The target is a THAP4-like heme-binding beta-barrel domain-containing protein from Lophotrochozoa.

Target sequence: MVASLSWLLGKWRSEDGFGHYPTLKDFKYIEELEFTHIGQPNIQFTFYAFNFETKKPMHREVGFIRMDPETKKVAFISAQNTGLVEVEEGELAAPQELHIQSHTVGRMTFGKEPGVKEIKRTFKMVGDELEQVISMATSATAMTEHLRIRYKKMP

Starting minibinder sequence: MTAEERVRQLLRQLDAAIAREDPEAGKALIKQIYQIQRQNGVSSELMSAVYDRYRAVFRIAEARKAQ

In silico complex, binder last:
């Protein structure tokens, strides 16, 4: 089952949601992650960003996390509102540290350039906060860290 | 000097800027660190430490706006 991923469950919110890494803005974004158990060996997730003042929606990502009970391999299956779909696979590097990397990446034909070729993610507990690190390779850049952000658990 | 050594040097300066509550100096140093990371790569552990300082600078800047 996905019990070993239970530390992800719940709703998480970033209070440091400025137009982040690698840029510094004085303007706030709110980023919320929600992971829910849906009664099968799946975690469903929704990632949701919006401007704090205007409430304008920004990035959105939805999908599922699965675990192979025999091998403990983890799959992260997502669709982004940018027209990107992808499957990442990986494993727990520690009890509360998940490393996944793109296995399959698809894009809509009218997506913006430069297109994403590879993605890596880390989800890790740092104290009581959840940290997500995303690295990307595009047609224009080699794999490099793109986003690092920490979220507090919501009540 | 390696990218890692340059970032550690900038982190020391960043800690000093935080201690004197100078968020503009802090933001400038963080920009330099991010530029190094994009050009050369920097370990995930070191960038986690940079993120801690990023949050501290942000808190100082927010506190000044509240005045």
């Amino acid at each position: 089952m996905v019990a070993s991923l239970s530390w992800l469950l719940g709703k998480w919110r970033s209070e440091d949601g400025f137009g982040h890494y690698p840029t510094l803005k004085d303007f706030k974004y709110i980023e919320e992650l929600e992971f829910t158990h849906i009664g099968q060996p799946n975690i469903q997730f929704t990632f949701y960003a919006f401007n704090f003042e205007t409430k304008k929606p920004m990035h959105r990502e939805v999908g599922f996390i699965r675990m192979d009970p025999e091998t403990k391999k983890v799959a992260f299956i997502s669709a982004q509102n940018t027209g990107l779909v992808e499957v990442e696979e990986g494993e727990l590097a520690a009890p509360q540290e998940l490393h996944i990397q793109s296995h399959t990446v698809g894009r809509m034909t009218f997506g913006k350039e430069p297109g994403v070729k590879e993605i890596k993610r880390t989800f890790k507990m740092v104290g009581d906060e959840l940290e997500q690190v995303i690295s990307m390779a595009t047609s224009a850049t080699a794999m490099t860290e793109h986003l690092r952000i920490r979220y507090k658990k919501m009540p | 000097m390696t990218a890692e050594e340059r970032v550690r040097q900038l982190l020391r300066q960043l800690d000093a800027a935080i201690a004197r509550e100078d968020p503009e100096a802090g933001k400038a140093l963080i920009k330099q660190i991010y530029q190094i990371q994009r050009q050369n790569g920097v370990s995930s552990e070191l960038m986690s430490a940079v993120y801690d300082r990023y949050r501290a600078v942000f808190r100082i800047a927010e506190a000044r706006k509240a005045q």

All structures and binding outcomes here are computed, not measured.

Round 1. Binder Asp52, on helix 3, forms a salt bridge with target Arg150. What does the mutation D52Q do?

Prediction: The variant ranks far worse than the starting design and cannot be placed reliably on the target. Glutamine is polar but neutral, which suggests that a negative charge matters opposite Arg150.

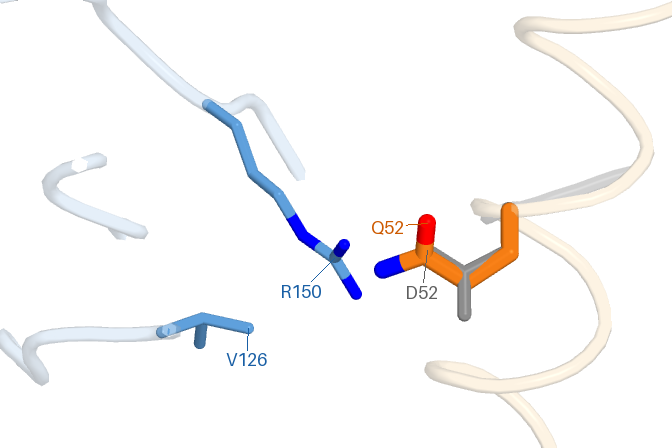
D52Q laid onto the earlier pose near target Val126 and Arg150, with the old side chain gray, the new one orange and target residues blue. In every panel, a dashed line is a polar contact in that particular model; the text counts only contacts that most of the models share.

Round 2. Binder Arg38, on helix 2, grazes target Pro22 and Thr144, while Ser44, on helix 3, hydrogen-bonds to target Arg148. How do R38W and S44D fare together?

Prediction: The pair ranks better and becomes the current lead. Trp38 rests against target Tyr21, Thr141 and His146 and makes a backbone hydrogen bond to Thr144. Asp44 forms a salt bridge with target Arg148, despite the like-charged Glu145 nearby. The broad ring, the charge pair or both could be responsible.

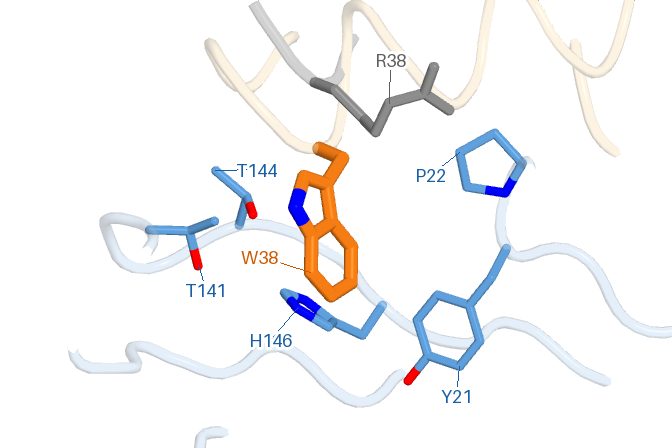
R38W among target Tyr21, Pro22, Thr141, Thr144 and His146.

Round 3. On binder helix 3, Arg55 forms salt bridges with target Asp16 and Glu129 but lies near the target's positive Arg150 and Lys152. What follows from R55V?

Prediction: It ranks worse than the current lead. Valine still touches target Asp16 but forms neither salt bridge, so those attractions probably outweigh the nearby repulsion.

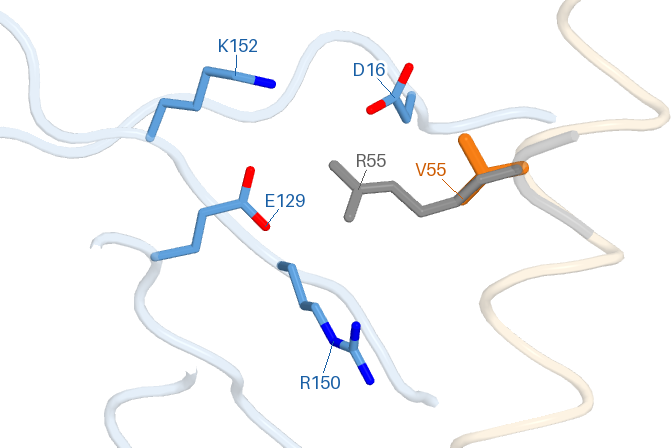
R55V beside target Asp16, Glu129, Arg150 and Lys152.

Round 4. Binder Arg55 pairs with those same two acids, and Glu62, further along helix 3, brushes target Phe18 and Lys28. What about R55F with E62Q?

Prediction: This design ranks far worse, and no dependable binding arrangement emerges. Losing the arginine's charge is a plausible cause, though E62Q may contribute.

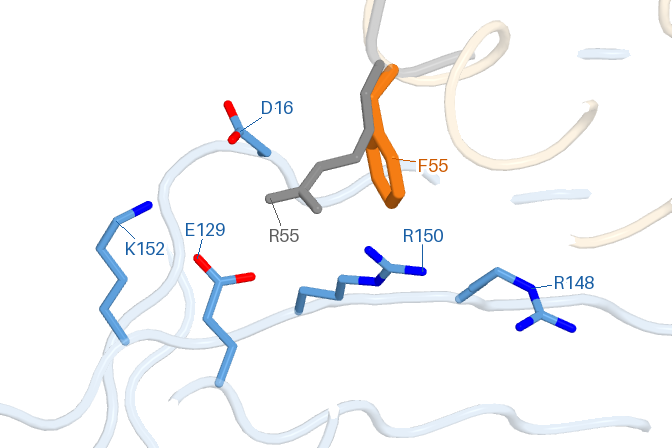
R55F with target Asp16, Glu129, Arg148, Arg150 and Lys152.

Round 5. Binder Trp38 lies against target Tyr21, Thr141 and His146, and Met47, on helix 3, against target Glu145. Where do W38I and M47Y leave the design?

Prediction: It ranks far worse, with its placement on the target uncertain. Isoleucine may cover too little of the tryptophan's surface, or tyrosine may crowd position 47; this round cannot separate the two.

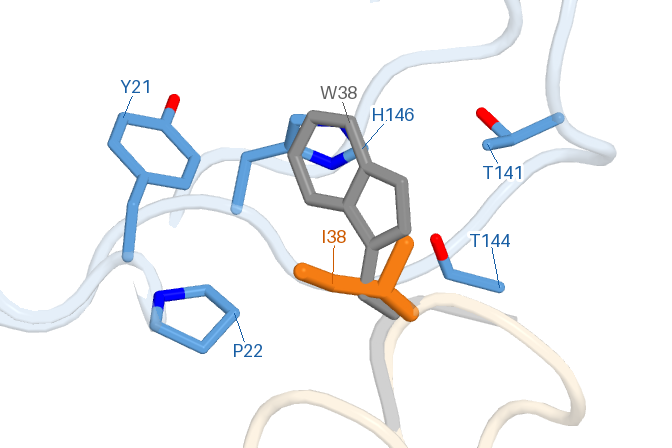
W38I laid onto the earlier pose, near target Tyr21, Pro22, Thr141 and His146.

Round 6. Binder Tyr54, on helix 3, contacts target Phe18 and His20 and hydrogen-bonds to the Phe18 backbone. What is the effect of Y54R?

Prediction: The mutation ranks better and joins the current lead. Arg54 still touches target Phe18 and hydrogen-bonds to the backbones of target Asp16 and Arg148. Its long, flexible side chain probably suits the site by bringing hydrogen-bond donors to backbone oxygens. Binder Tyr34 also gains contact with Phe18.

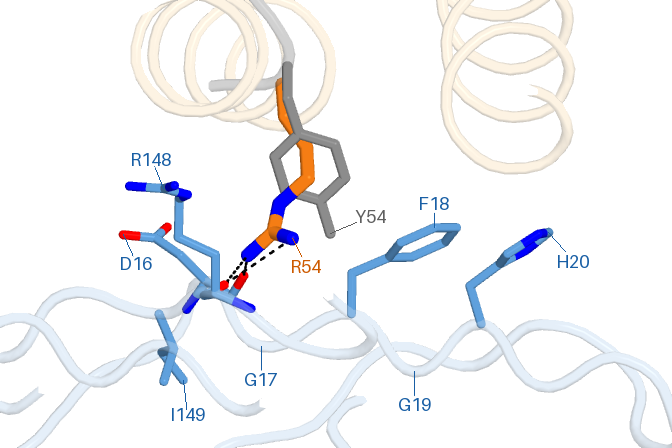
Y54R near target Asp16, Phe18, His20 and Arg148.

Round 7. Binder Trp38 now nestles against target His20, Tyr21, Pro22 and His146, while Arg54 bonds to the target backbone. How does restoring the original residues, W38R and R54Y, compare?

Prediction: The double reversal ranks far worse, and the binder shifts on the target. Arg38 only skims target Pro22 and Thr144, and Tyr54 moves to target Tyr21 and Leu24. Round 6 already favors arginine at 54, and losing the tryptophan's packing likely adds to the cost.

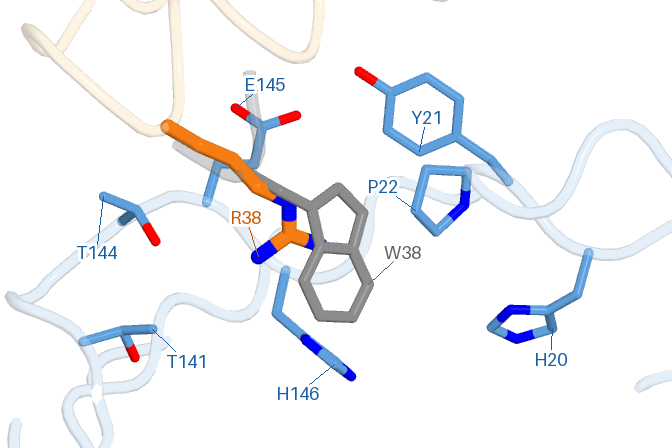
W38R with target His20, Tyr21, Pro22, Thr144 and His146.

Round 8. Binder Gln37, on helix 2, leans on target Glu145. Binder Glu62 now forms a salt bridge with target Lys28 and touches target Phe52. What happens with Q37H and E62N?

Prediction: Together they rank worse. His37 adds a hydrogen bond to Glu145, but Asn62 hardly reaches Lys28, and binder Trp38 loses its bond to target Thr144 and its contact with His146. These losses seem to outweigh the gain.

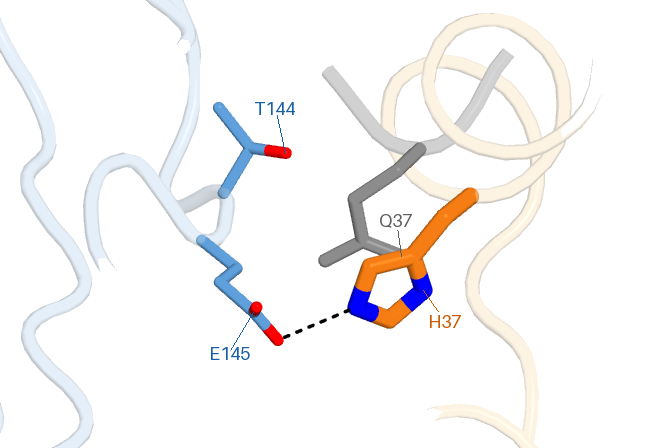
Q37H beside target Thr144 and Glu145.

Round 9. Binder Gly41, in the loop between helices 2 and 3, lightly touches target Thr144, and binder Met47 rests on target Glu145. What do G41P and M47G bring?

Prediction: The result ranks better, and both mutations are carried forward. Pro41 makes only glancing contact, but binder Gly47 and Asp44 gain backbone hydrogen bonds to target Arg148, while binder Arg54 loses its bond there. Removing the methionine side chain may let the helix approach the target strand, and proline may stiffen the loop; neither mutation is tested alone.

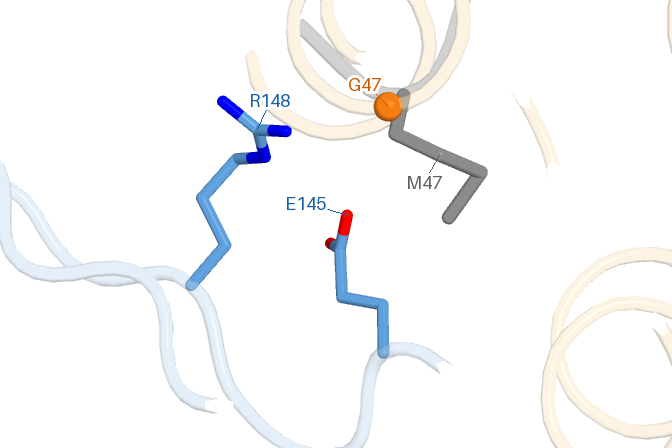
M47G near target Glu145 and Arg148.

Round 10. Binder Pro41 skims target Met143 and Thr144. Tyr51, on helix 3, lies across target Arg148, Ile149 and Arg150 and hydrogen-bonds to the Arg150 backbone. How do P41D and Y51H rank?

Prediction: They rank worse than the current lead. Asp41 stays peripheral, while His51 keeps both arginine contacts but loses Ile149 and the hydrogen bond. The shorter reach of histidine is a likely cause, although the loop change could also matter.

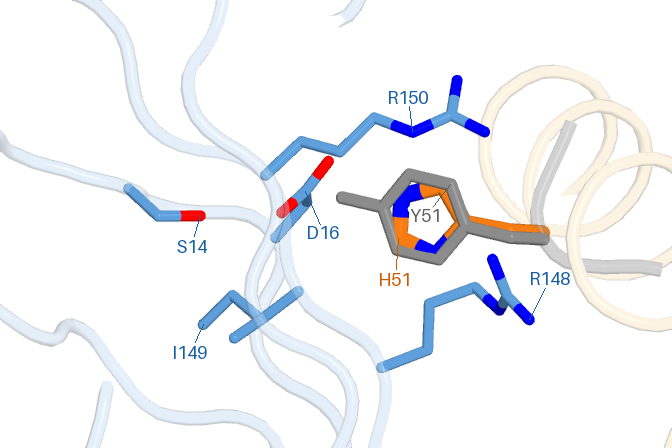
Y51H against target Arg148, Ile149 and Arg150.

Round 11. Binder Arg54 bonds to the backbone of target Asp16 and touches Phe18, while binder Glu62 pairs with target Lys28. What comes of R54P and E62K?

Prediction: This combination ranks far worse. Pro54 retains only the Phe18 contact, and Lys62 finds no lasting partner. Salt bridges from binder Asp52 to target Arg150 and from binder Arg55 to target Glu129 also vanish. Proline probably distorts helix 3, and the two lysines may repel each other.

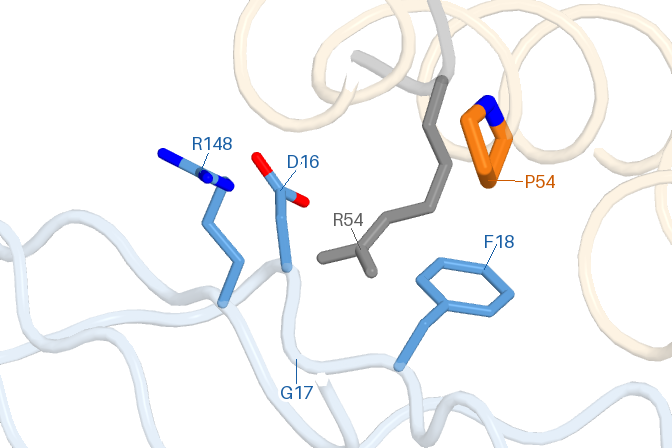
R54P with target Asp16, Gly17, Phe18 and Arg148.

Round 12. Binder Gln37 now just grazes target Thr144 and Glu145, and Phe58, on helix 3, sits against target Phe18. What if Q37R and F58M are combined?

Prediction: The variant ranks worse. Arg37 gains a salt bridge with Glu145 and a backbone hydrogen bond to Thr144, but binder Trp38 loses its own bond to Thr144, and Met58 scarcely meets Phe18. The new charge pair apparently cannot make up for these losses.

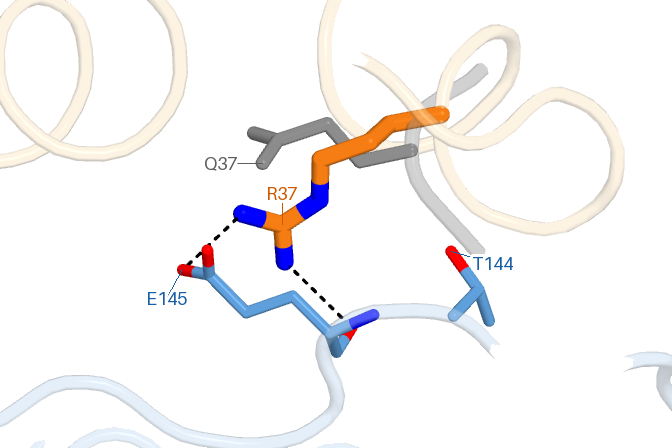
Q37R beside target Thr144 and Glu145.

Round 13. Binder Tyr34, on helix 2, contacts target Phe18 and His20. Binder Asp44 holds target Arg148 through a salt bridge and a backbone hydrogen bond. How does the design respond to Y34H and D44V?

Prediction: It ranks worse. His34 hydrogen-bonds to His20 but leaves Phe18, Val44 loses both bonds to Arg148, and binder Trp38 slips off target Tyr21 and Pro22. Either the smaller ring or the missing charge could account for the drop.

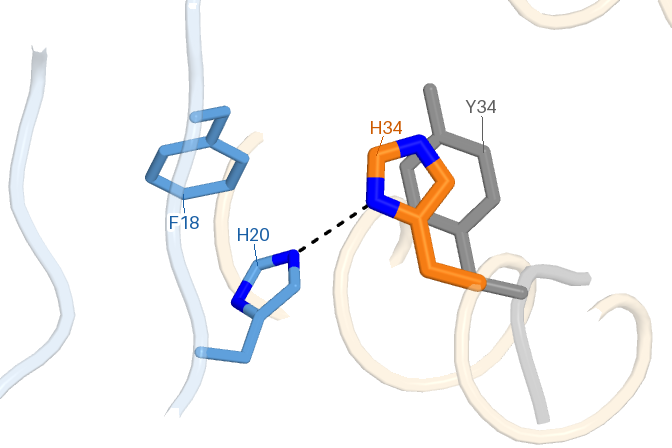
Y34H near target Phe18 and His20.

Round 14. Binder Glu62 forms a salt bridge with target Lys28. What does shortening it with E62D do?

Prediction: The design ranks about the same, and the current lead keeps Glu62. Aspartate preserves the salt bridge, suggesting that charge matters more here than exact length.

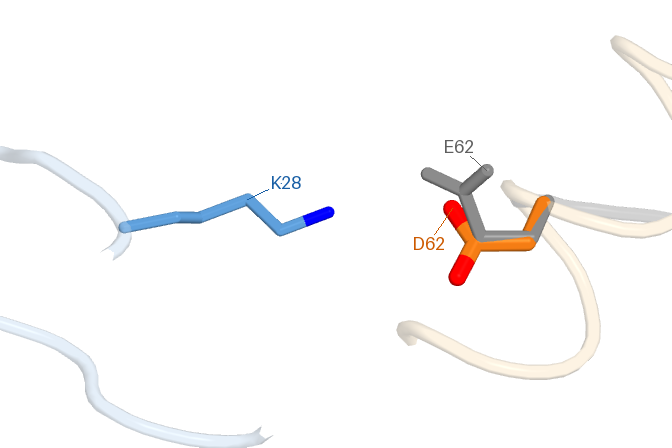
E62D opposite target Lys28.

Round 15. Binder Pro41 brushes target Met143 and Thr144, while binder Arg54 engages target Phe18 and the Asp16 backbone. Where do P41Y and R54Y land?

Prediction: The pair ranks worse. Tyr41 makes little contact, and Tyr54 keeps the backbone hydrogen bond while touching both Asp16 and Phe18. The contacts do not explain the decline, though it agrees with the preference for arginine in round 6.

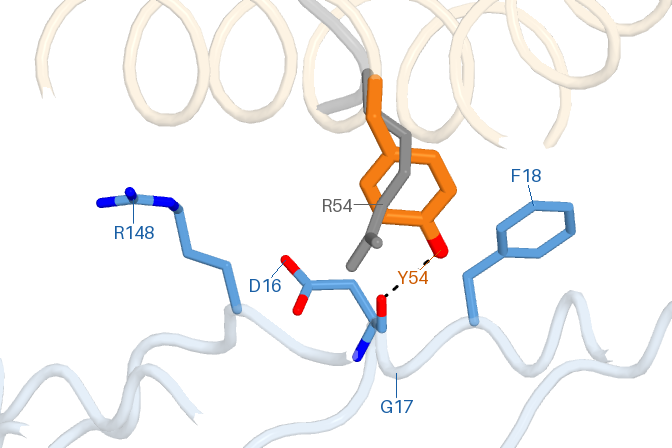
R54Y among target Asp16, Gly17, Phe18 and Arg148.

Round 16. Binder Gln37 lightly contacts target Thr144 and Glu145, and binder Gly47 makes a backbone hydrogen bond to target Arg148. What results from Q37I and G47Y?

Prediction: These mutations rank far worse. Ile37 only grazes Thr144. Tyr47 lies on Glu145 and bonds to its backbone, but the backbone bonds from binder positions 44 and 47 to Arg148 disappear, as does the bond from binder Ser48 to target Arg150. A bulky residue at 47 probably props the helix away from the strand, consistent with rounds 5 and 9.

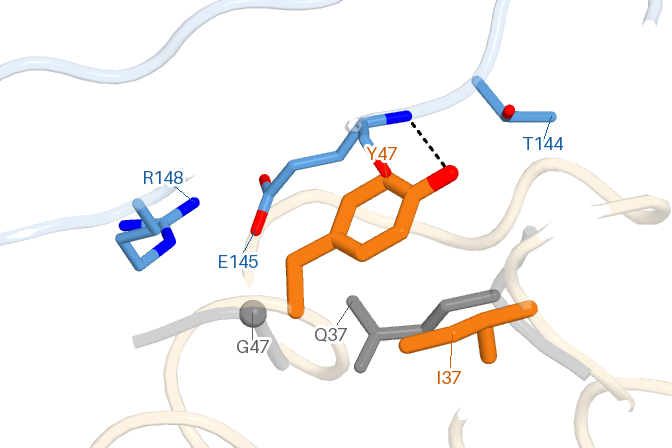
G47Y and Q37I with target Thr144, Glu145 and Arg148.

Round 17. On binder helix 2, Gln35 has no consistent contact with the target, and Gln39 skims target Ala140, Thr141 and Thr144. How do Q35A and Q39E compare with the current lead?

Prediction: The ranking is essentially unchanged, and neither mutation is kept. Ala35 remains out of contact and Glu39 stays at the fringe, so these side chains probably contribute little.

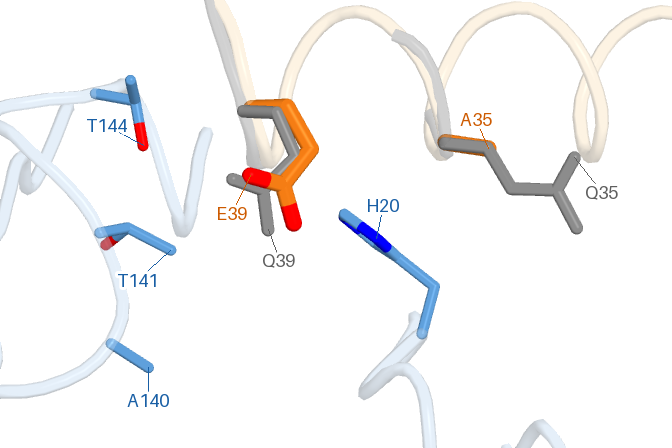
Q39E and Q35A with target His20, Ala140, Thr141 and Thr144.

Round 18. Binder Phe58 rests against target Phe18. What happens with F58L alone?

Prediction: Leucine ranks worse. It still contacts Phe18, so the difference may lie in the quality of the fit, with a flat aromatic ring meeting another ring more fully than a branched side chain can.

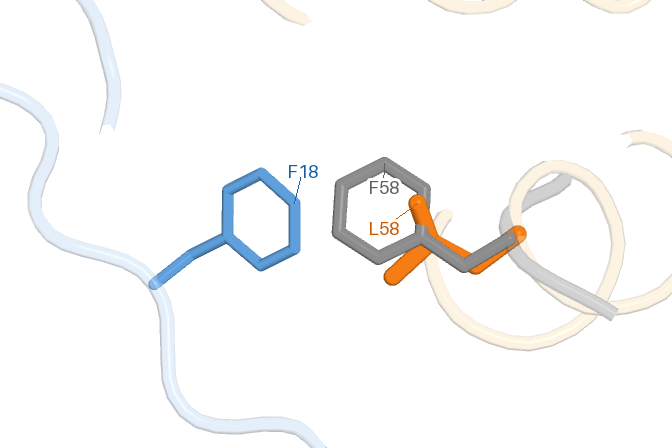
F58L beside target Phe18.

Round 19. Binder Glu62 pairs its charge with target Lys28. How does E62F fare?

Prediction: The mutation ranks worse. Phe62 lies along Lys28 without a salt bridge, and binder Trp38 loses contact with target Tyr21. Taken with round 14, this points to a preference for an acid at 62.

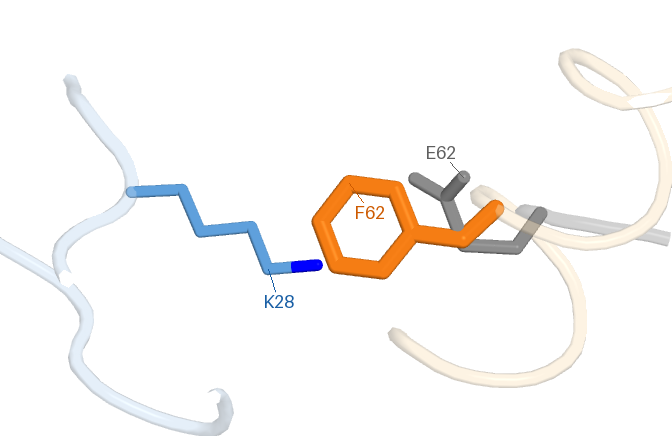
E62F next to target Lys28.

The best design overall is the lead from round 9, which carries R38W, G41P, S44D, M47G and Y54R. It ranks far better than the starting design, and its interface is predicted with confidence.

Final sequence: MTAEERVRQLLRQLDAAIAREDPEAGKALIKQIYQIQWQNPVSDELGSAVYDRRRAVFRIAEARKAQ

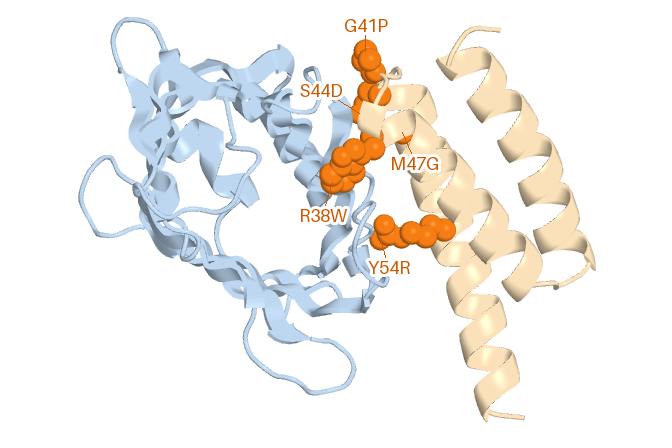
The final complex, with the target pale blue, the binder pale orange and side chains that differ from the start shown as orange spheres.

The predictions favor a binder whose helix 3 sits close to the target strand carrying Arg148 and Arg150. Acids at binder positions 44 and 52 meet those arginines, Ser48 adds a hydrogen bond, Tyr51 spans the strand, and glycine at 47 appears to leave room for backbone bonding. Further along the binder, the favored residues are arginine at 54 for the target backbone, arginine at 55 for target Asp16 and Glu129, and either acid at 62 for target Lys28.

Large aromatic side chains complete the modelled interface: binder Tyr34 and Phe58 on target Phe18, and binder Trp38 against target Tyr21, Pro22 and His146. Binder positions 35 and 39 look more tolerant. The predictions argue against removing the paired charges, shrinking these rings, adding bulk at 47 or putting proline within helix 3, although several of these lessons rest on paired mutations.